# Fitting a nanobody to an OmpA-like domain

A surface that mixes small nonpolar side chains with charged ones poses a double problem: a binder must cover the greasy parts closely without burying a charge that has no partner. Here that surface belongs to an OmpA-like domain-containing protein from a Deltaproteobacteria bacterium, and the binder is a nanobody.

Target sequence: MVAPVSIYFDFDSSTISDEGRSKLQSFYEAARRSDLPVRIEGNCDERGTAEYNLALGQRRADAAKKYLVNLGMDGSRIRTVSNGKEKPRGQGHDEDGWRENRRDDVQPEG

Starting nanobody: DVQLVESGGGLVQPGGSLRLSCAASESISDSFFDAWYRQGPGEQRELVAVIMSGDRIQYADSVKGRFTISRDNAKNMVYLLMSNLRPEDTAVYYCNRDLGIPWGQGTQVTVSS

Backbone model:
Amino acid sequence: MVAPVSIYFDFDSSTISDEGRSKLQSFYEAARRSDLPVRIEGNCDERGTAEYNLALGQRRADAAKKYLVNLGMDGSRIRTVSNGKEKPRGQGHDEDGWRENRRDDVQPEG
Amino acid sequence: DVQLVESGGGLVQPGGSLRLSCAASESISDSFFDAWYRQGPGEQRELVAVIMSGDRIQYADSVKGRFTISRDNAKNMVYLLMSNLRPEDTAVYYCNRDLGIPWGQGTQVTVSS
Repeated sequence: MVAPVSIYFDFDSSTISDEGRSKLQSFYEAARRSDLPVRIEGNCDERGTAEYNLALGQRRADAAKKYLVNLGMDGSRIRTVSNGKEKPRGQGHDEDGWRENRRDDVQPEG
Repeated sequence: DVQLVESGGGLVQPGGSLRLSCAASESISDSFFDAWYRQGPGEQRELVAVIMSGDRIQYADSVKGRFTISRDNAKNMVYLLMSNLRPEDTAVYYCNRDLGIPWGQGTQVTVSS
């Protein structure tokens, strides 16, 4: 059984933090015992155009995929998708809301 | 930020049932996960049930067929219905939706002969 994780990013960044790497390591250790596909959804806060954020979300998702592959996961198991700014979790129009939306959601698919 | 408060634990005999509740301070989105964990004496916290995006549900093998996770978004509640309880289910149970959210106090479930 594999717990989903969320990893968070600074504004306009796709660099994975130390906390994010720790969460991805934990996800990998659980996921390596399973054959389930993995889905990574990249997300952004509301600032900027929809097109810009679609690309940023994809970069965030791809960064997490690359990290999992470097840990040893077969890349063919991992599907990335970007939601851009279209699926907010944080609802505020301030840093409190925005920081919750700058994230990847990493989960088993199936 | 979301606050999650667990309740519904107690002392029960083997074979009994309990329903745990998790009150959320904000609406629960189906675009994210809701989960129950437990931690027995001297053990690490383990995932027992999770609702993921698209309402996909997974259970630990040790609880499949006995535990049921559900949620009620209108009430901002997540539930764990535990049936046919065994002594090895004794633990503090926690809900969570993001590992970055601080863990709550949990709710103690004790299954004793």

All structures are predictions, and every binding outcome is inferred from them rather than measured. Numbering is sequential along each chain, and residues belong to the nanobody unless marked as the target's. Each trial mutates the best design so far, called the baseline.

## Trial 1: F32L

F32, in CDR1, lies against target R89 and D105. Changing it to leucine is predicted to be very damaging. No reliable binding mode emerges, perhaps because a flat ring suits the arginine better than a branched chain does.

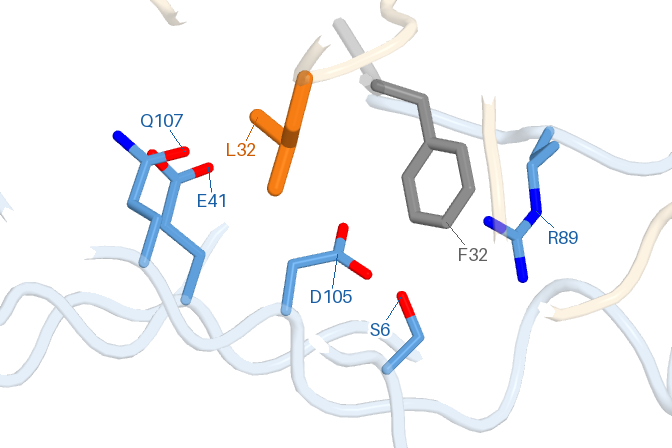
F32L, with the old side chain gray, the new one orange, and target residues including R89 and D105 blue. Throughout, dashed lines are the polar contacts of just the one model drawn; only those that persist from model to model count as bonds in the text.

## Trial 2: M52F

M52, in CDR2, touches target P108. With phenylalanine here, the design ranks far lower. It cannot be placed with confidence; in this setting, a rigid ring may fit less easily than flexible methionine.

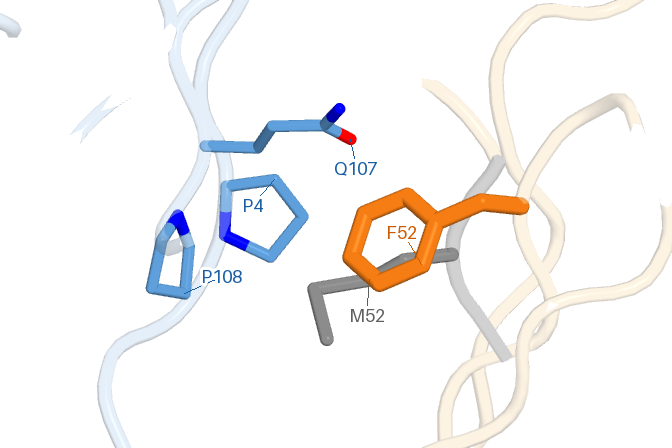
M52F beside target P4, Q107 and P108.

## Trial 3: F32Y, F33M, M52V

F32 meets target R89 and D105, F33 covers target P4, and M52 touches target P108. Mutating all three brings a large predicted loss. No dependable complex results, and the blame cannot be divided.

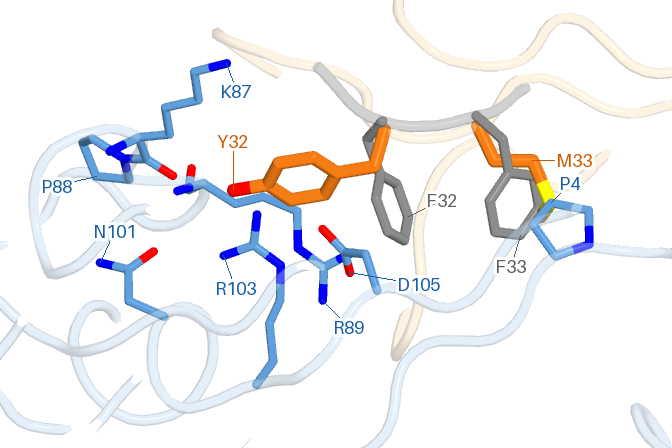
F32Y and F33M overlaid on the baseline pose, near target P4, R89 and D105.

## Trial 4: S31E, F32H, Q58D

S31 grazes target D105, F32 rests on target R89 and D105, and Q58 brushes mainly the target's chain ends. The combination is expected to enhance affinity and becomes the baseline.

E31 lies along target K87 and R89, with a backbone hydrogen bond to the latter. H32 stays on target R89 and D58 meets target M1, while D98 loses its salt bridge to target K23. An acid plausibly suits the basic loop, though no mutation is tested alone.

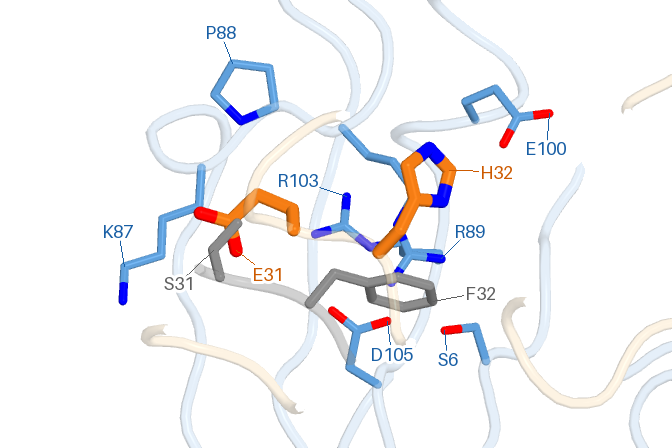
S31E and F32H with target K87, R89 and D105.

## Trial 5: D98Y

D98, in CDR3, now forms a salt bridge with target R89. Tyrosine in its place is computed to be strongly unfavorable. The docking becomes uncertain, probably because a bulky neutral ring cannot replace the charge pair.

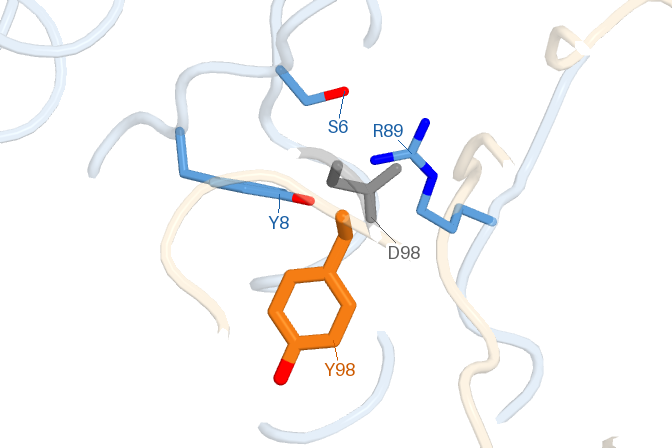
D98Y overlaid on the baseline pose, near target S6, Y8 and R89.

## Trial 6: M52Y, R56T, Y59V

M52 contacts target P4 and P108, and Y59 skims target M1. R56 hydrogen-bonds to target Q107 and the target P108 backbone, but sits near the like charge of target R39. The variant ranks about level, so the baseline stays.

Y52 contacts target P4, Q107 and P108 and hydrogen-bonds to the target V2 backbone. T56 disengages, V59 stays marginal, and E26 nears the like-charged target E100. Gains and losses may cancel.

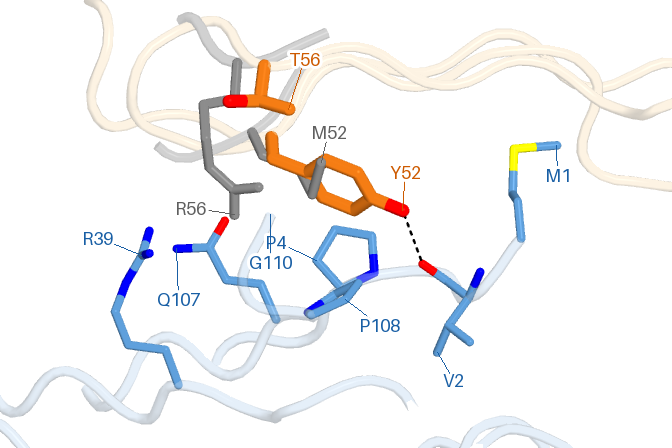
M52Y and R56T among target V2, P4, R39, Q107 and P108.

## Trial 7: H32Y, S53P, R56K

H32 leans on target R89. S53 hydrogen-bonds to target R39 and Q107, and R56 to target Q107 and P108. These mutations are expected to reduce affinity sharply. No clear pose remains; proline's lack of both hydroxyl and backbone NH is one possible cause.

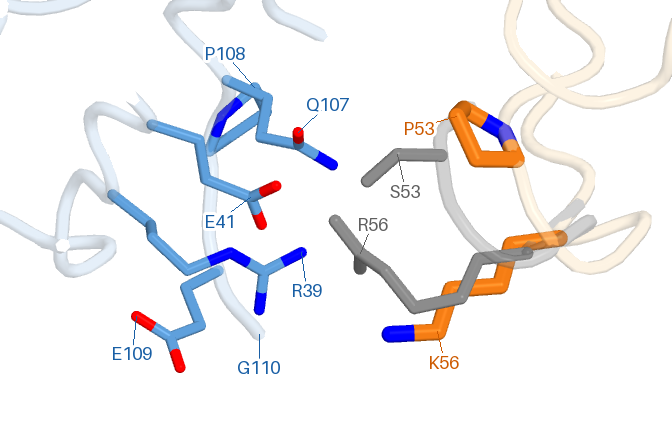
R56K and S53P near target R39, Q107 and P108.

## Trial 8: S29T, F33W, L99Y

S29 just reaches target R89 and Q91, F33 nestles among target P4, V5, D105 and Q107, and L99 touches target V5. The triple mutant ranks far lower.

T29 meets target Q91, W33 adds target V106, and Y99 keeps target V5. However, M52 leaves target P108 and S53 loses its bond to target Q107. The larger rings may displace CDR2.

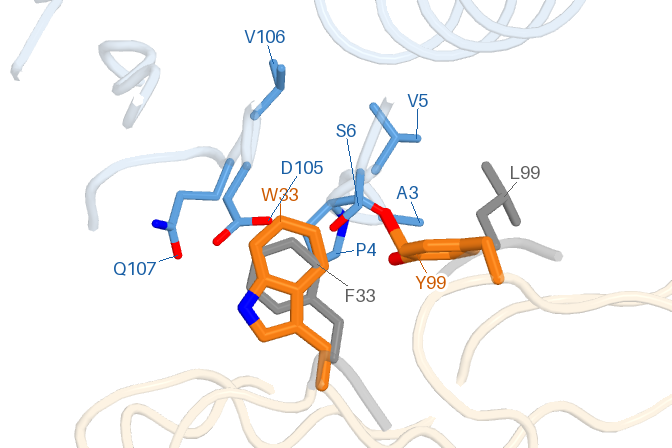
F33W and L99Y against target P4, V5, D105 and V106.

## Trial 9: V50W

V50, in CDR2, sits against target M1 and P4. Tryptophan here gives a predicted loss. It reaches target A3, P4 and P108 and hydrogen-bonds to the target V2 backbone, but E31, F33 and M52 lose contact with target K87, Q107 and P4, respectively. Its bulk seems to unseat other residues.

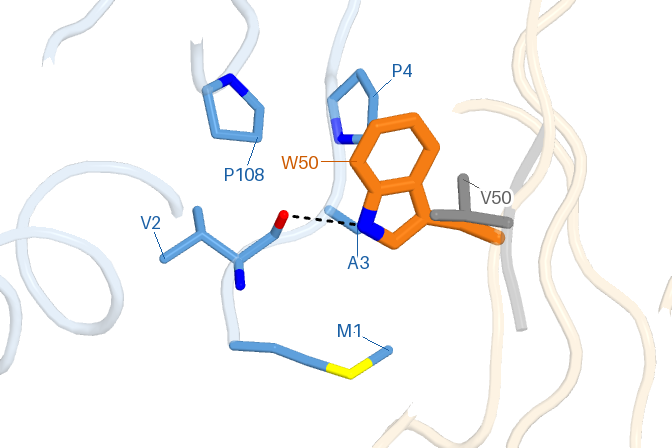
V50W with target V2, A3, P4 and P108.

## Trial 10: F33S, D98S, L99F

F33 covers the patch around target P4, D98 pairs with target R89, and L99 contacts target V5. Replacing them is computed to be highly unfavorable. The model finds no convincing arrangement, plausibly because a ring and a salt bridge vanish together.

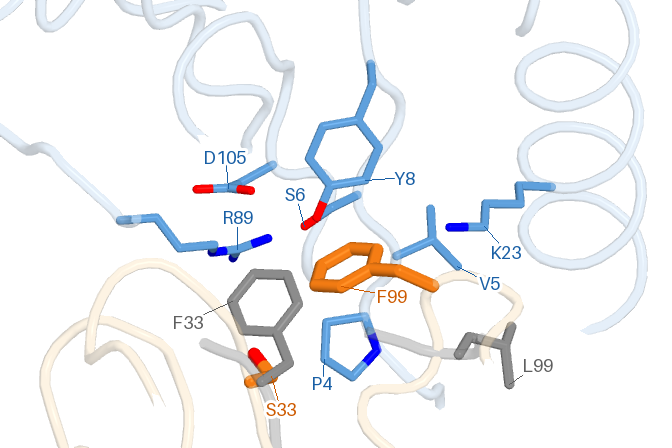
L99F and F33S overlaid on the baseline pose, near target P4, V5 and D105.

## Trial 11: V50F

Phenylalanine replaces the valine lying on target M1 and P4. This is expected to reduce affinity. F50 adds target A3, but F33 and S53 lose their hold on target Q107, and M52 trades target P108 for target Q107. As with tryptophan, extra volume appears to disturb the fit.

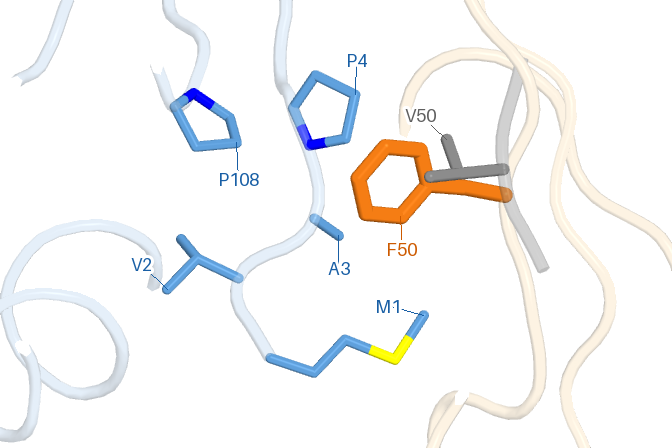
V50F beside target M1, A3 and P4.

## Trial 12: F33V

F33 spans target P4, V5, D105 and Q107. Shrinking it to valine causes a large predicted loss. No trustworthy pose is found, suggesting that hydrophobicity without the ring's reach is insufficient.

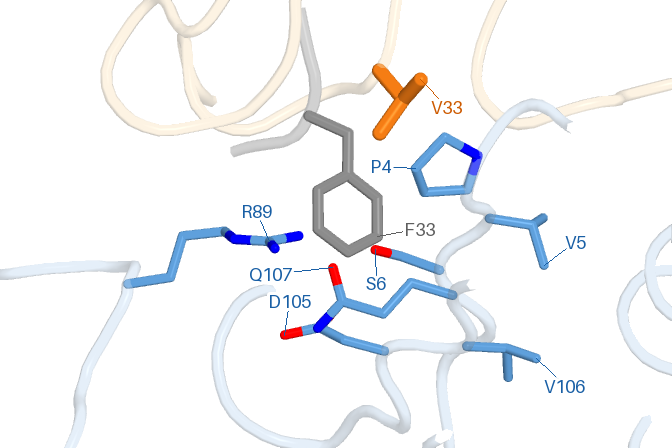
F33V among target P4, V5, D105 and Q107.

## Trial 13: H32F, R56T, Y59L

H32 touches target R89, R56 bonds to target Q107 and P108, and Y59 grazes target M1. The variant ranks lower.

F32 and L59 keep similar contacts, but T56 has no stable partner. M52 leaves target P4 and P108, and S53 releases target Q107. A loosened CDR2 may outweigh the restored salt bridge between D98 and target K23.

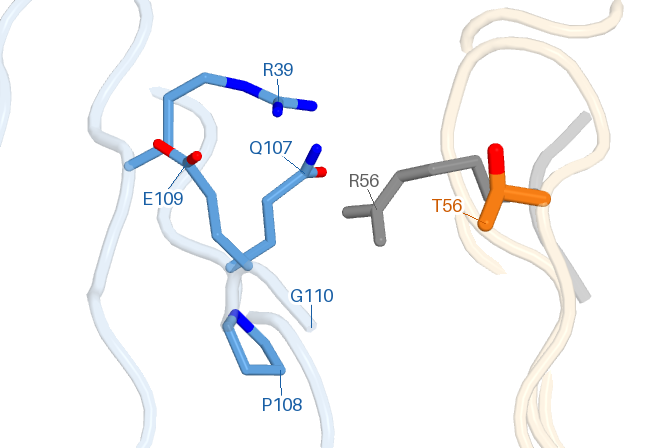
R56T near target R39, Q107 and P108.

## Trial 14: S29R

S29, in CDR1, makes only glancing contact with target R89 and Q91. Arginine is predicted to be advantageous and is carried forward.

R29 lies against target R89, D98 switches its salt bridge from that residue to target K23, and F33 leaves target Q107. Arginines can stack despite their shared charge, but these contacts do not clearly explain the result.

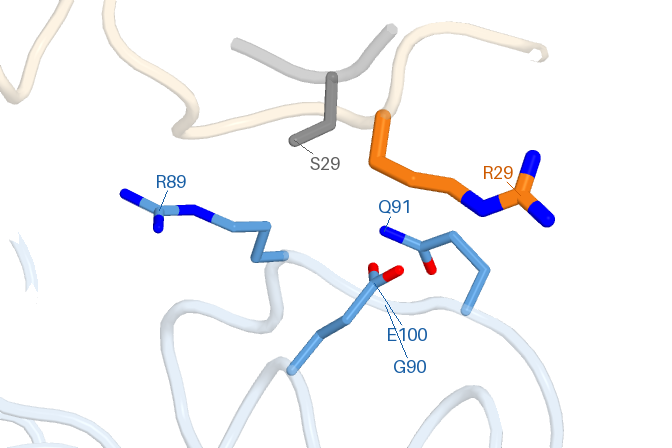
S29R beside target R89 and Q91.

## Trial 15: E31P, D34L, M52F

E31 lies along target K87 and R89, D34 has no lasting target contact, and M52 touches target P4, Q107 and P108. The set yields a predicted gain and joins the baseline.

P31 keeps the backbone hydrogen bond to target R89 and adds target P88, possibly while stiffening CDR1. F52 retains methionine's partners, and L34 stays off the target. R56 trades its bond to target Q107 for contact with target E109, and D98 leaves target K23. M52F alone ranked far lower in trial 2, so either its surroundings now suit it or the other mutations compensate.

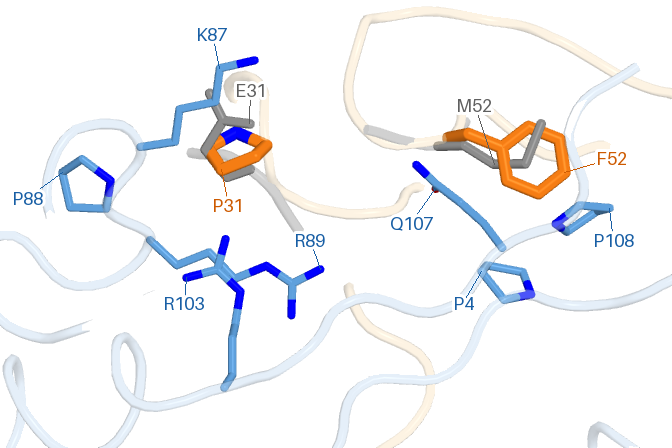
E31P and M52F with target P4, K87, P88, R89 and P108.

## Trial 16: F33I

F33 now rests on target P4, V5 and D105. Isoleucine is predicted to be severely damaging. It keeps only target P4, while V50 loses target M1 and S53 its bond to target Q107. A branched chain apparently cannot fill the ring's place.

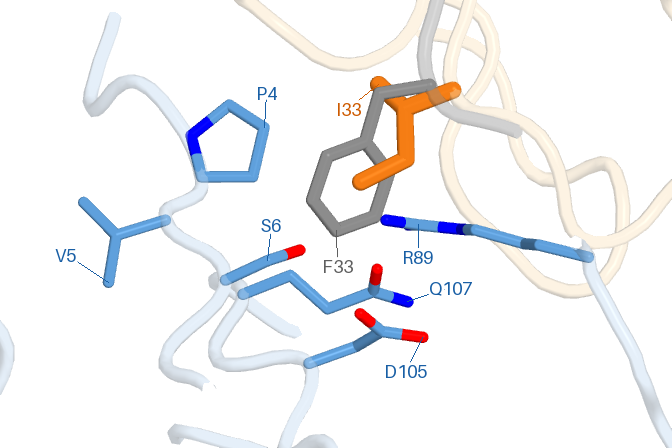
F33I against target P4, V5 and D105.

## Trial 17: G100E

The nanobody's G100, in CDR3, has no consistent contact with the target. Glutamate is computed to be favorable and is kept. It lies against target Y8, hydrogen-bonds to it, and forms a salt bridge with target K23. The benefit likely comes from adding partners without displacing others.

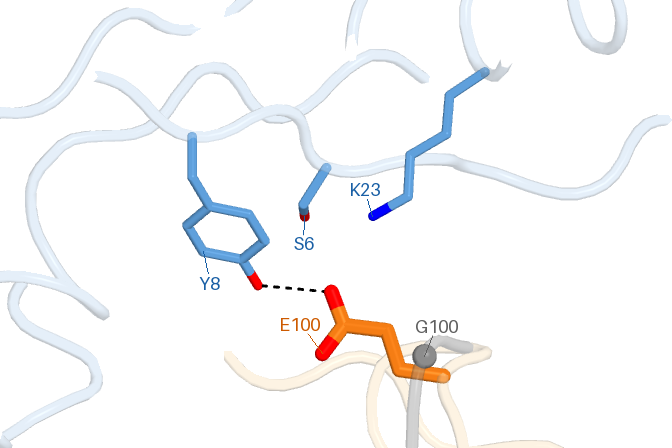
G100E with target S6, Y8 and K23.

## Trial 18: P31E, F33I, V50F

P31 follows target K87 through R89, F33 covers target P4, V5 and D105, and V50 touches target P4. Together the mutations rank far lower. The binding mode is unresolved, consistent with the predicted losses for F33I and V50F separately.

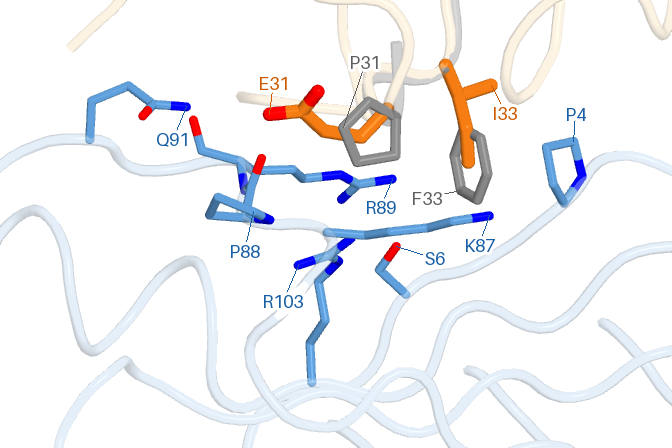
P31E and F33I overlaid on the baseline pose, near target P4, K87 and R89.

## Trial 19: S53R

S53 hydrogen-bonds to target Q107 through both backbone and side chain. Arginine is expected to reduce affinity greatly. No credible complex forms in the model, perhaps because the long side chain cannot fit where serine approaches so closely.

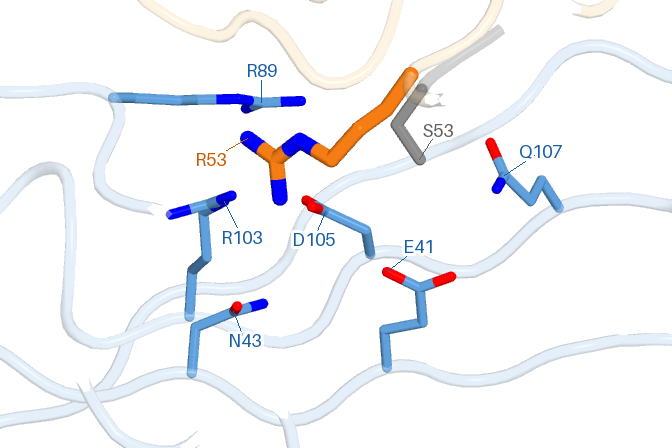
S53R overlaid on the baseline pose, near target E41, D105 and Q107.

## What the predictions favor

The best design is the baseline from trial 17: DVQLVESGGGLVQPGGSLRLSCAASESIRDPHFLAWYRQGPGEQRELVAVIFSGDRIDYADSVKGRFTISRDNAKNMVYLLMSNLRPEDTAVYYCNRDLEIPWGQGTQVTVSS

It carries S29R, S31P, F32H, D34L, M52F, Q58D and G100E, ranks far higher than the start, and has a confidently predicted interface.

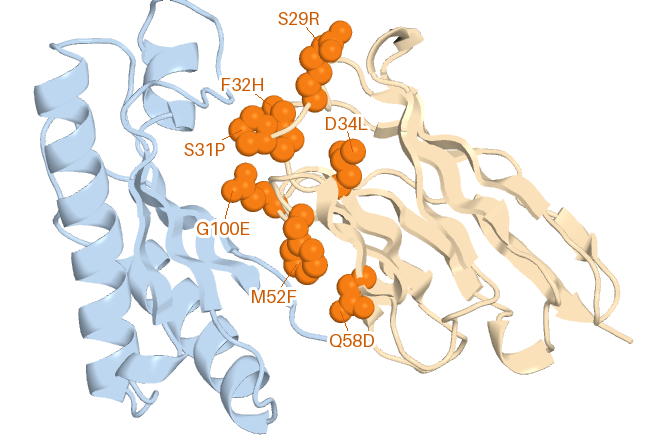
The final complex, with the target pale blue, the nanobody pale orange, and side chains that differ from the start as orange spheres.

The predictions favor phenylalanine at 33, over target P4, V5 and D105; every variant that replaced it ranked far lower. L47, V50, F52 and L99 add nonpolar cover around the target's N-terminal stretch and target P108. A small S53 bonds to target Q107, while R56 reaches the target P108 backbone.

Toward the target's basic loop, the favored set is P31 and H32, each introduced alongside other mutations, and an acidic D98 paired with target R89. Arginine at 29 is also favored, though it keeps no steady contact in the final model. Glutamate at nanobody position 100 engages target Y8 and K23.

The predictions argue against aromatic bulk at 50, a long side chain at 53, and removing the acid at 98. A larger residue may touch more of this target yet rank lower when its neighbors lose their contacts.